# Side-chain swaps in a minibinder against a Fusarium ketoreductase domain protein

The target was a ketoreductase (KR) domain-containing protein from Fusarium oxysporum.

Target sequence: MSSYVISGVSRGIGFELLRQLSENPANSVFGLVRNKAAVETKVAAEIGRSNIYIIQADTTDPDALKKAAQVVSEKTNGTLDYIIA

Starting minibinder: QNPTVIEIKEPIPVETPGGRKYPIRIGINPDEFEIYDKDGNPIPVSDLSESEEDEIIKATANKIIEMIERLKSQ

Co-folded model of the target and the binder:
Amino acid sequence: MSSYVISGVSRGIGFELLRQLSENPANSVFGLVRNKAAVETKVAAEIGRSNIYIIQADTTDPDALKKAAQVVSEKTNGTLDYIIA
Amino acid sequence: QNPTVIEIKEPIPVETPGGRKYPIRIGINPDEFEIYDKDGNPIPVSDLSESEEDEIIKATANKIIEMIERLKSQ
Repeated sequence: MSSYVISGVSRGIGFELLRQLSENPANSVFGLVRNKAAVETKVAAEIGRSNIYIIQADTTDPDALKKAAQVVSEKTNGTLDYIIA
Repeated sequence: QNPTVIEIKEPIPVETPGGRKYPIRIGINPDEFEIYDKDGNPIPVSDLSESEEDEIIKATANKIIEMIERLKSQ
């Protein structure tokens, strides 16, 4: 079981990482985006997996990345294995 | 435990159908990317077909996941 935070998953390489890493249902994959509602709709339509979690954050702000990692760690009870930035 | 941070700071060489290799840089927004030829000249993404762009995206994601899998085996 592994947990991942990916900075920027609305499209492109970040979205494809979200898709590929979530193929293993034992993974928990967290994506950081500026527009949570739009990306959640896209993820549901194009991927549709329950091990994907979208977190709203300003992905251009390094402090937002650190805060998001702390939030994920709290939600996973201290287990966050990888941050892809 | 501290997470392992994977930062993409250098071009990732990827192949497309036809055996080409492209250095790929991921910009400040990781859902964007820049493409360069072997001499370091930028290639506009608009010059790529949709299928070429998609294959580069998939190949780059595969390379990143391979890097992660090597880290797990250490």

All structures and outcomes here were predicted by a model rather than measured, and real binding may differ.

## 1. I6→L

The first swap, I6→L, was predicted to be tolerated, and the starting design remained the current lead. In the binder's first strand, either residue made backbone hydrogen bonds with target I83 and A85. Such bonds do not involve the side chain, which probably explains why an isomer served equally well.

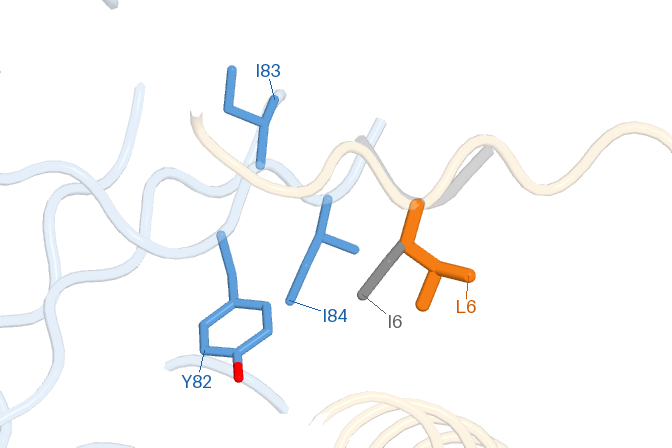
The binder's I6→L swap beside target Y82, I83 and I84, with the old side chain in gray, the new one in orange and target residues in blue. In every panel, a dashed line is a polar contact in that particular model; the description keeps to bonds found in a majority of the models.

## 2. P30→Q

With P30→Q, the modelled interaction stayed about the same, and the swap was not kept. The proline, in a binder loop, had rested against target S7, whereas glutamine only grazed target T59. Binder I28 replaced I26 against target I13, and binder D31 stopped packing against target R11. The polar side chain apparently found no useful partner.

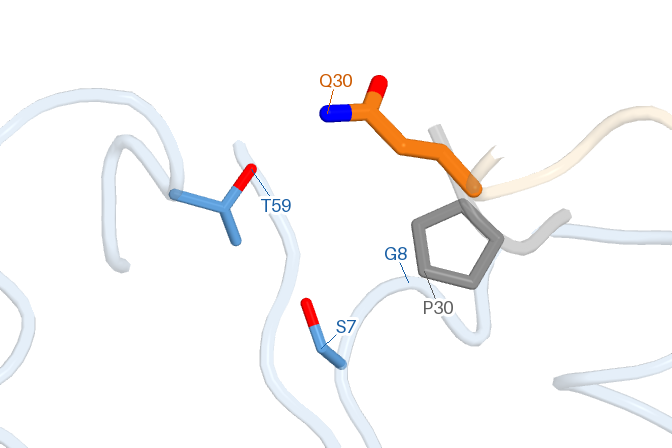
P30→Q in the binder, with target S7, G8 and T59.

## 3. V5→Q

The calculation was indifferent to V5→Q, so valine stayed. Both residues lay against target I83 from the first strand, glutamine presumably using its methylene groups. New contacts from binder I6 to target I84 and from binder P30 to target A85 brought no evident benefit.

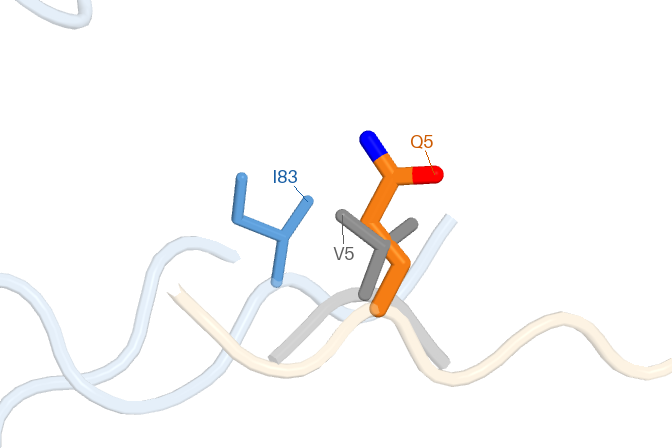
The V5→Q swap next to target I83.

## 4. E32→Q

E32→Q made little predicted difference and was set aside. The loop glutamate had formed a salt bridge with target R11, which the neutral glutamine hardly reached. Charge pairs can be worth little when water competes for both partners, and that may have been the case here.

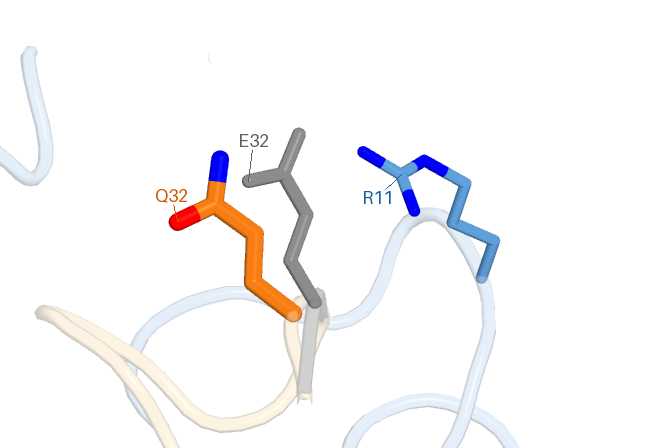
The E32→Q swap with target R11.

## 5. P30→L

P30→L was predicted to stabilize the complex, and this mutant became the current lead. Where proline had only leaned on target S7, leucine packed against target L17 and I84, and its backbone formed hydrogen bonds with those of target S7, I13 and G14. Its loop neighbors also engaged: N29 met target T59, and D31 hydrogen-bonded to the backbone of target V9. Farther off, binder I6 gained contact with target I84, while binder I26 lost target I13.

Glutamine had also removed the proline ring, without benefit, so leucine's ability to reach a hydrophobic patch probably mattered.

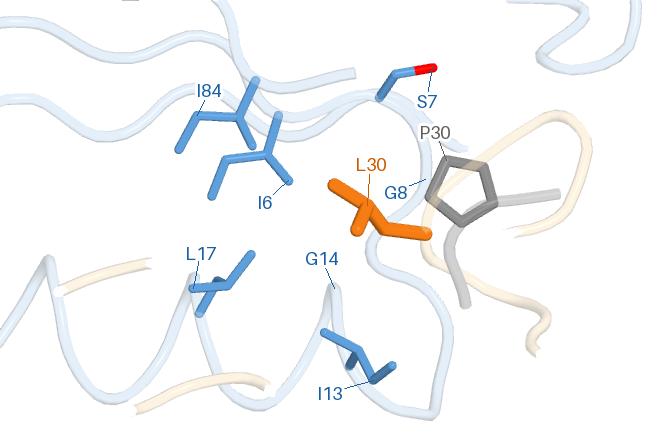
P30→L among target I6, S7, G8, I13, G14, L17 and I84.

## 6. V5→R/L30→Q

The modelled interaction got weaker with V5→R/L30→Q, and neither swap was kept. Arginine only brushed target I83 and A85, where valine had packed against I83. Glutamine held none of leucine's contacts, and the loop loosened, with binder I28 leaving target T60 and binder N29 leaving target G8 and T59. The loss of leucine was a plausible cause, but V5→R was never tried alone and may have contributed.

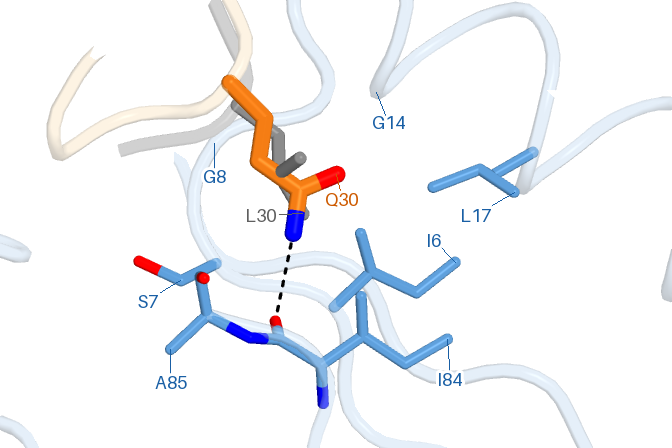
The L30→Q swap, with target residues including S7, G14, L17 and I84.

## 7. V5→F

V5→F was predicted to be tolerated, leaving the current lead unchanged. The ring kept the contact with target I83 and extended to target L65 and A85. Meanwhile, binder D31 traded hydrogen bonds to the backbone of target V9 and S10 for backbone bonding with target G8. Valine, glutamine and phenylalanine had fared alike as single changes were compared, suggesting that extra packing at this strand position offered little.

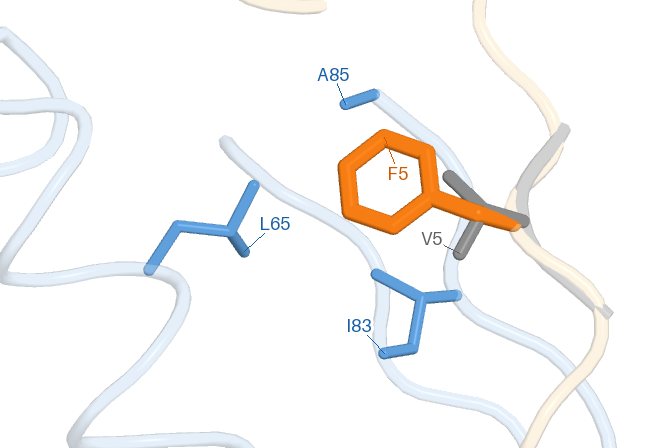
V5→F alongside target L65, I83 and A85.

## 8. T16→V

The calculation favored T16→V, which joined P30→L in the current lead. Neither residue, in the binder's second strand, had a stable contact with the target, and binder D31 lost a backbone hydrogen bond to target R11, so the contacts did not explain the gain. Valine suits strands and replaces threonine's hydroxyl with a methyl group, which might have helped the binder's own fold.

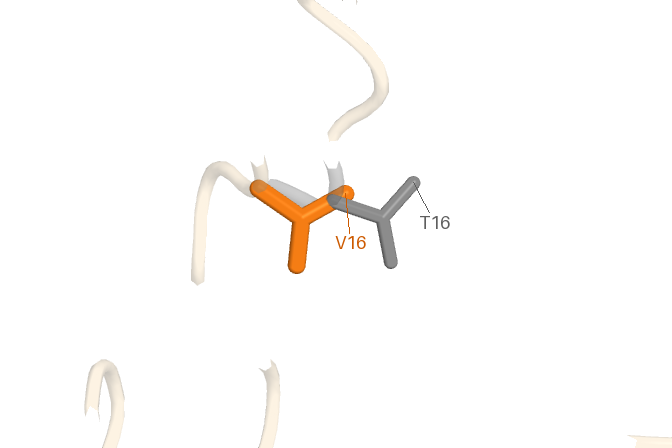
The binder's T16→V swap, with no target residue near enough to be drawn.

## 9. I8→F

I8→F was predicted to be advantageous and was carried forward. In the loop after the first strand, isoleucine had made a backbone hydrogen bond with target A85. Phenylalanine instead packed against target I84 and A85, and binder K72 gained a hydrogen bond to target S2. Covering nonpolar surface with a broad ring may have outweighed the lost backbone bond.

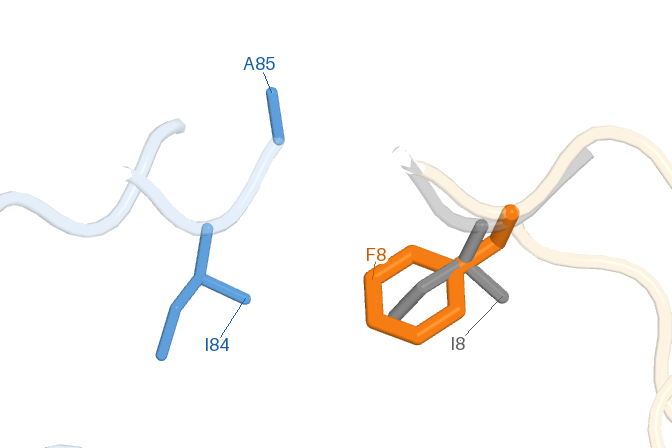
I8→F beside target I84 and A85.

## 10. I6→V

Swapping I6→V left the modelled interaction essentially unchanged, so the current lead kept isoleucine. Valine preserved the backbone bonds to target I83 and A85 but, being one carbon smaller, no longer touched target I84. Binder L30 also lost contact with target A85. As with leucine, a nonpolar residue that maintained the strand pairing seemed sufficient.

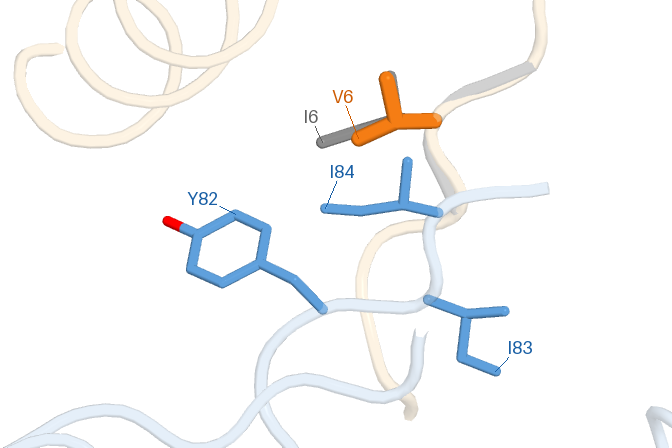
I6→V with target Y82, I83 and I84.

## 11. N29→E

N29→E was disfavored by the calculation and dropped. Glutamate retained asparagine's packing against target G8 and T59 and its hydrogen bond to T59, but lost target S7. Along the same loop, binder I28 parted from target T60 and binder L30 from target I13 and L17, although binder D31 gained a backbone bond with target G8. The longer, charged side chain may have shifted the loop enough to unseat the leucine.

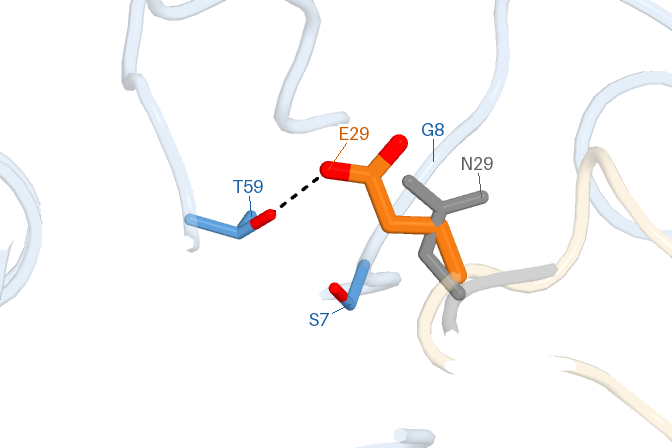
N29→E near target S7, G8 and T59.

## 12. Q1→N

The predicted effect of Q1→N was neutral, and it was not adopted. At the binder's N-terminus, glutamine had only skimmed target G78. Asparagine touched target T79 and hydrogen-bonded to the backbone of target L80. Chain ends are often mobile, which could explain why these contacts counted for little.

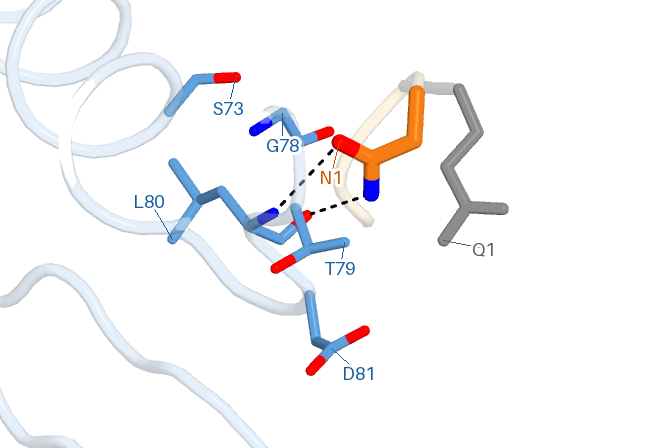
Q1→N with target S73, G78, T79, L80 and D81.

## 13. F33→V

F33→V was predicted to be severely damaging, and the current lead stood. In the fourth strand, valine still touched target I13 as phenylalanine had, and binder I26 now joined it there. However, binder L30 lost target I13 and L17, and binder I28 lost target T60. The large ring probably braced that loop. The N29→E mutant had lost the same contacts at a smaller cost, so a cavity within the binder may have added to the penalty.

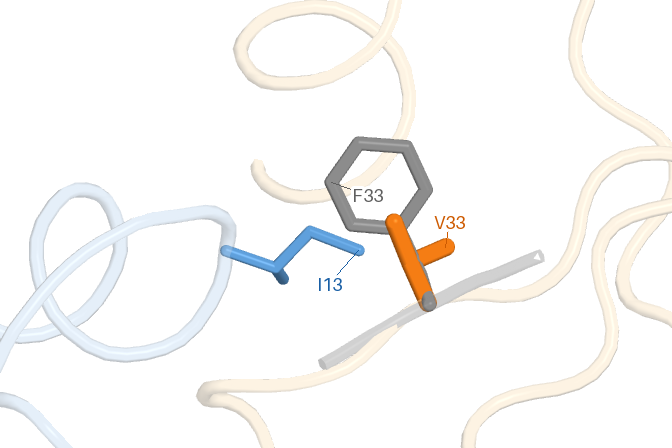
The F33→V swap beside target I13.

## 14. I6→V/P23→R

The modelled interaction got stronger with I6→V/P23→R, and both swaps entered the current lead. Valine kept the backbone bonds to target I83 and A85 and, this time, the contact with target I84. Position 23, in the binder's third strand, made no lasting target contact as either residue, while binder D31 lost a hydrogen bond to target S10.

Because I6→V alone had been neutral in the same background, the gain likely came from P23→R or from the combination. The contacts did not account for it, though removing a proline can make a strand more regular.

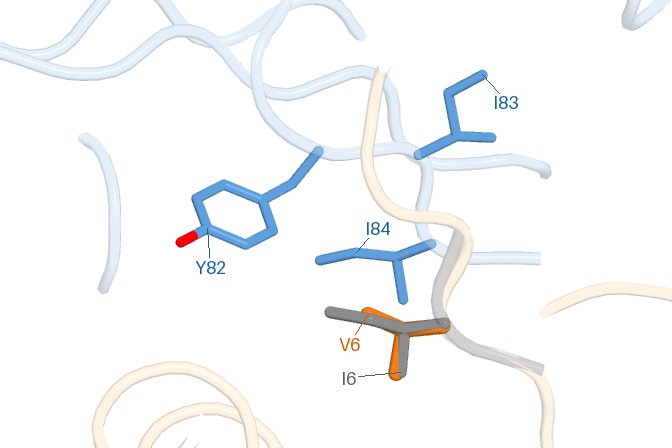
The I6→V swap of the double mutant, with target Y82, I83 and I84.

## 15. E69→Q

E69→Q was neither favored nor disfavored by the calculation, and glutamate stayed. From the binder's helix it had made only glancing contact with target Y4, and glutamine had no steady partner. The charge at this peripheral site appeared unimportant.

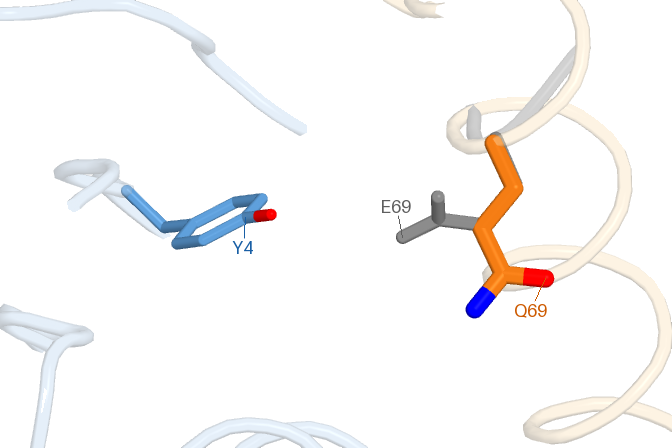
E69→Q shown with target Y4.

## 16. V6→N

V6→N was predicted to destabilize the complex and was discarded. The backbone bonds to target I83 and A85 survived, but the contact with target I84 disappeared, and binder F8 came away from target I84 and A85. In the helix, hydrogen bonding to target Q20 passed from binder N62 to the backbone of binder K58. Since isoleucine, leucine and valine had all been acceptable, asparagine's polarity probably disturbed a hydrophobic cluster.

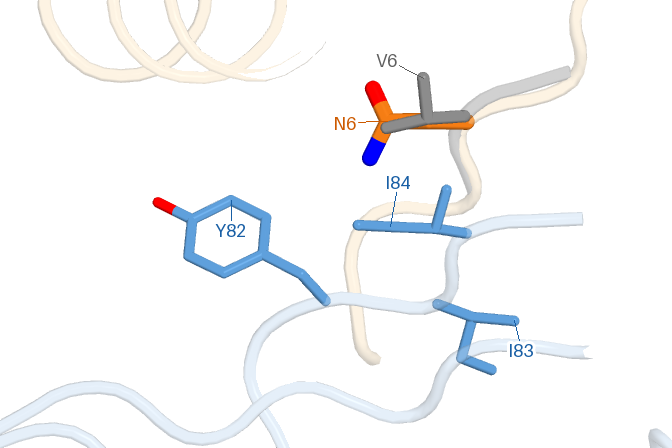
V6→N next to target Y82, I83 and I84.

## 17. L30→P

Restoring the original residue with L30→P made the modelled interaction weaker, so leucine remained. Proline kept backbone bonds with target I13 and G14 and packing against target L17 and A85. It lost the packing against target I6, I13, G14 and I84, along with the backbone bond to target S7, consistent with its compact ring and missing amide hydrogen. Binder N29 also stopped packing against target T59, and a regained hydrogen bond from binder D31 to target S10 evidently did not compensate.

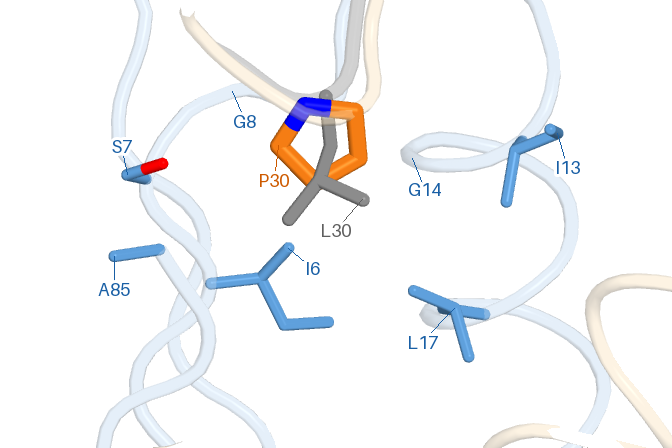
L30→P among target I6, S7, G8, I13, G14, L17 and A85.

## The final design and what the predictions favor

The best design carried I6→V/I8→F/T16→V/P23→R/P30→L. The calculation favored it far above the starting design, and its interface was predicted with confidence.

Final sequence: QNPTVVEFKEPIPVEVPGGRKYRIRIGINLDEFEIYDKDGNPIPVSDLSESEEDEIIKATANKIIEMIERLKSQ

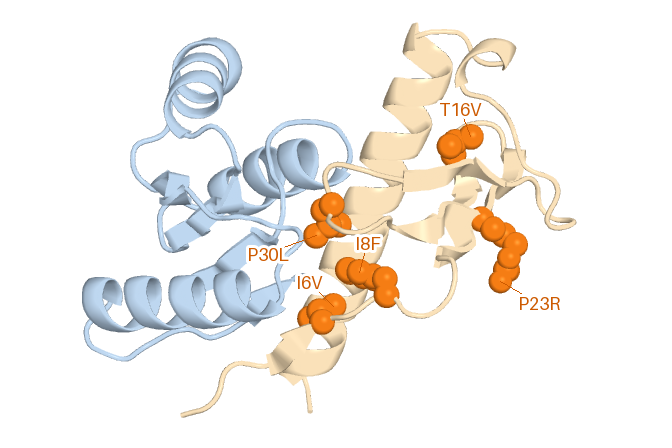
The whole final complex, with the target in pale blue, the binder in pale orange and side chains that differ from the start as orange spheres.

Against this target, the predictions favor a binder strand whose positions 4 and 6 pair with the backbone of target D81, I83 and A85. Binder position 6 suits an aliphatic side chain, and position 8 an aromatic ring over target I84 and A85. Position 5 is more permissive.

In the binder's central loop, they favor leucine at 30, reaching target I6, I13, L17 and I84, supported by asparagine at 29 and the bulky phenylalanine at 33. The binder's helix lays I57, A61, I64 and I65 along the target helix bearing I13, L17 and L21, and sets I68 against target Y4, Y82 and I84, though these binder positions were never varied. Away from the interface, valine at 16 and probably arginine at 23 help, while the charges of binder E32 and E69 appear dispensable.

The predictions argue against polar asparagine at binder position 6, glutamate at 29, proline or glutamine at 30 and, most strongly, shrinking the ring at 33 to valine.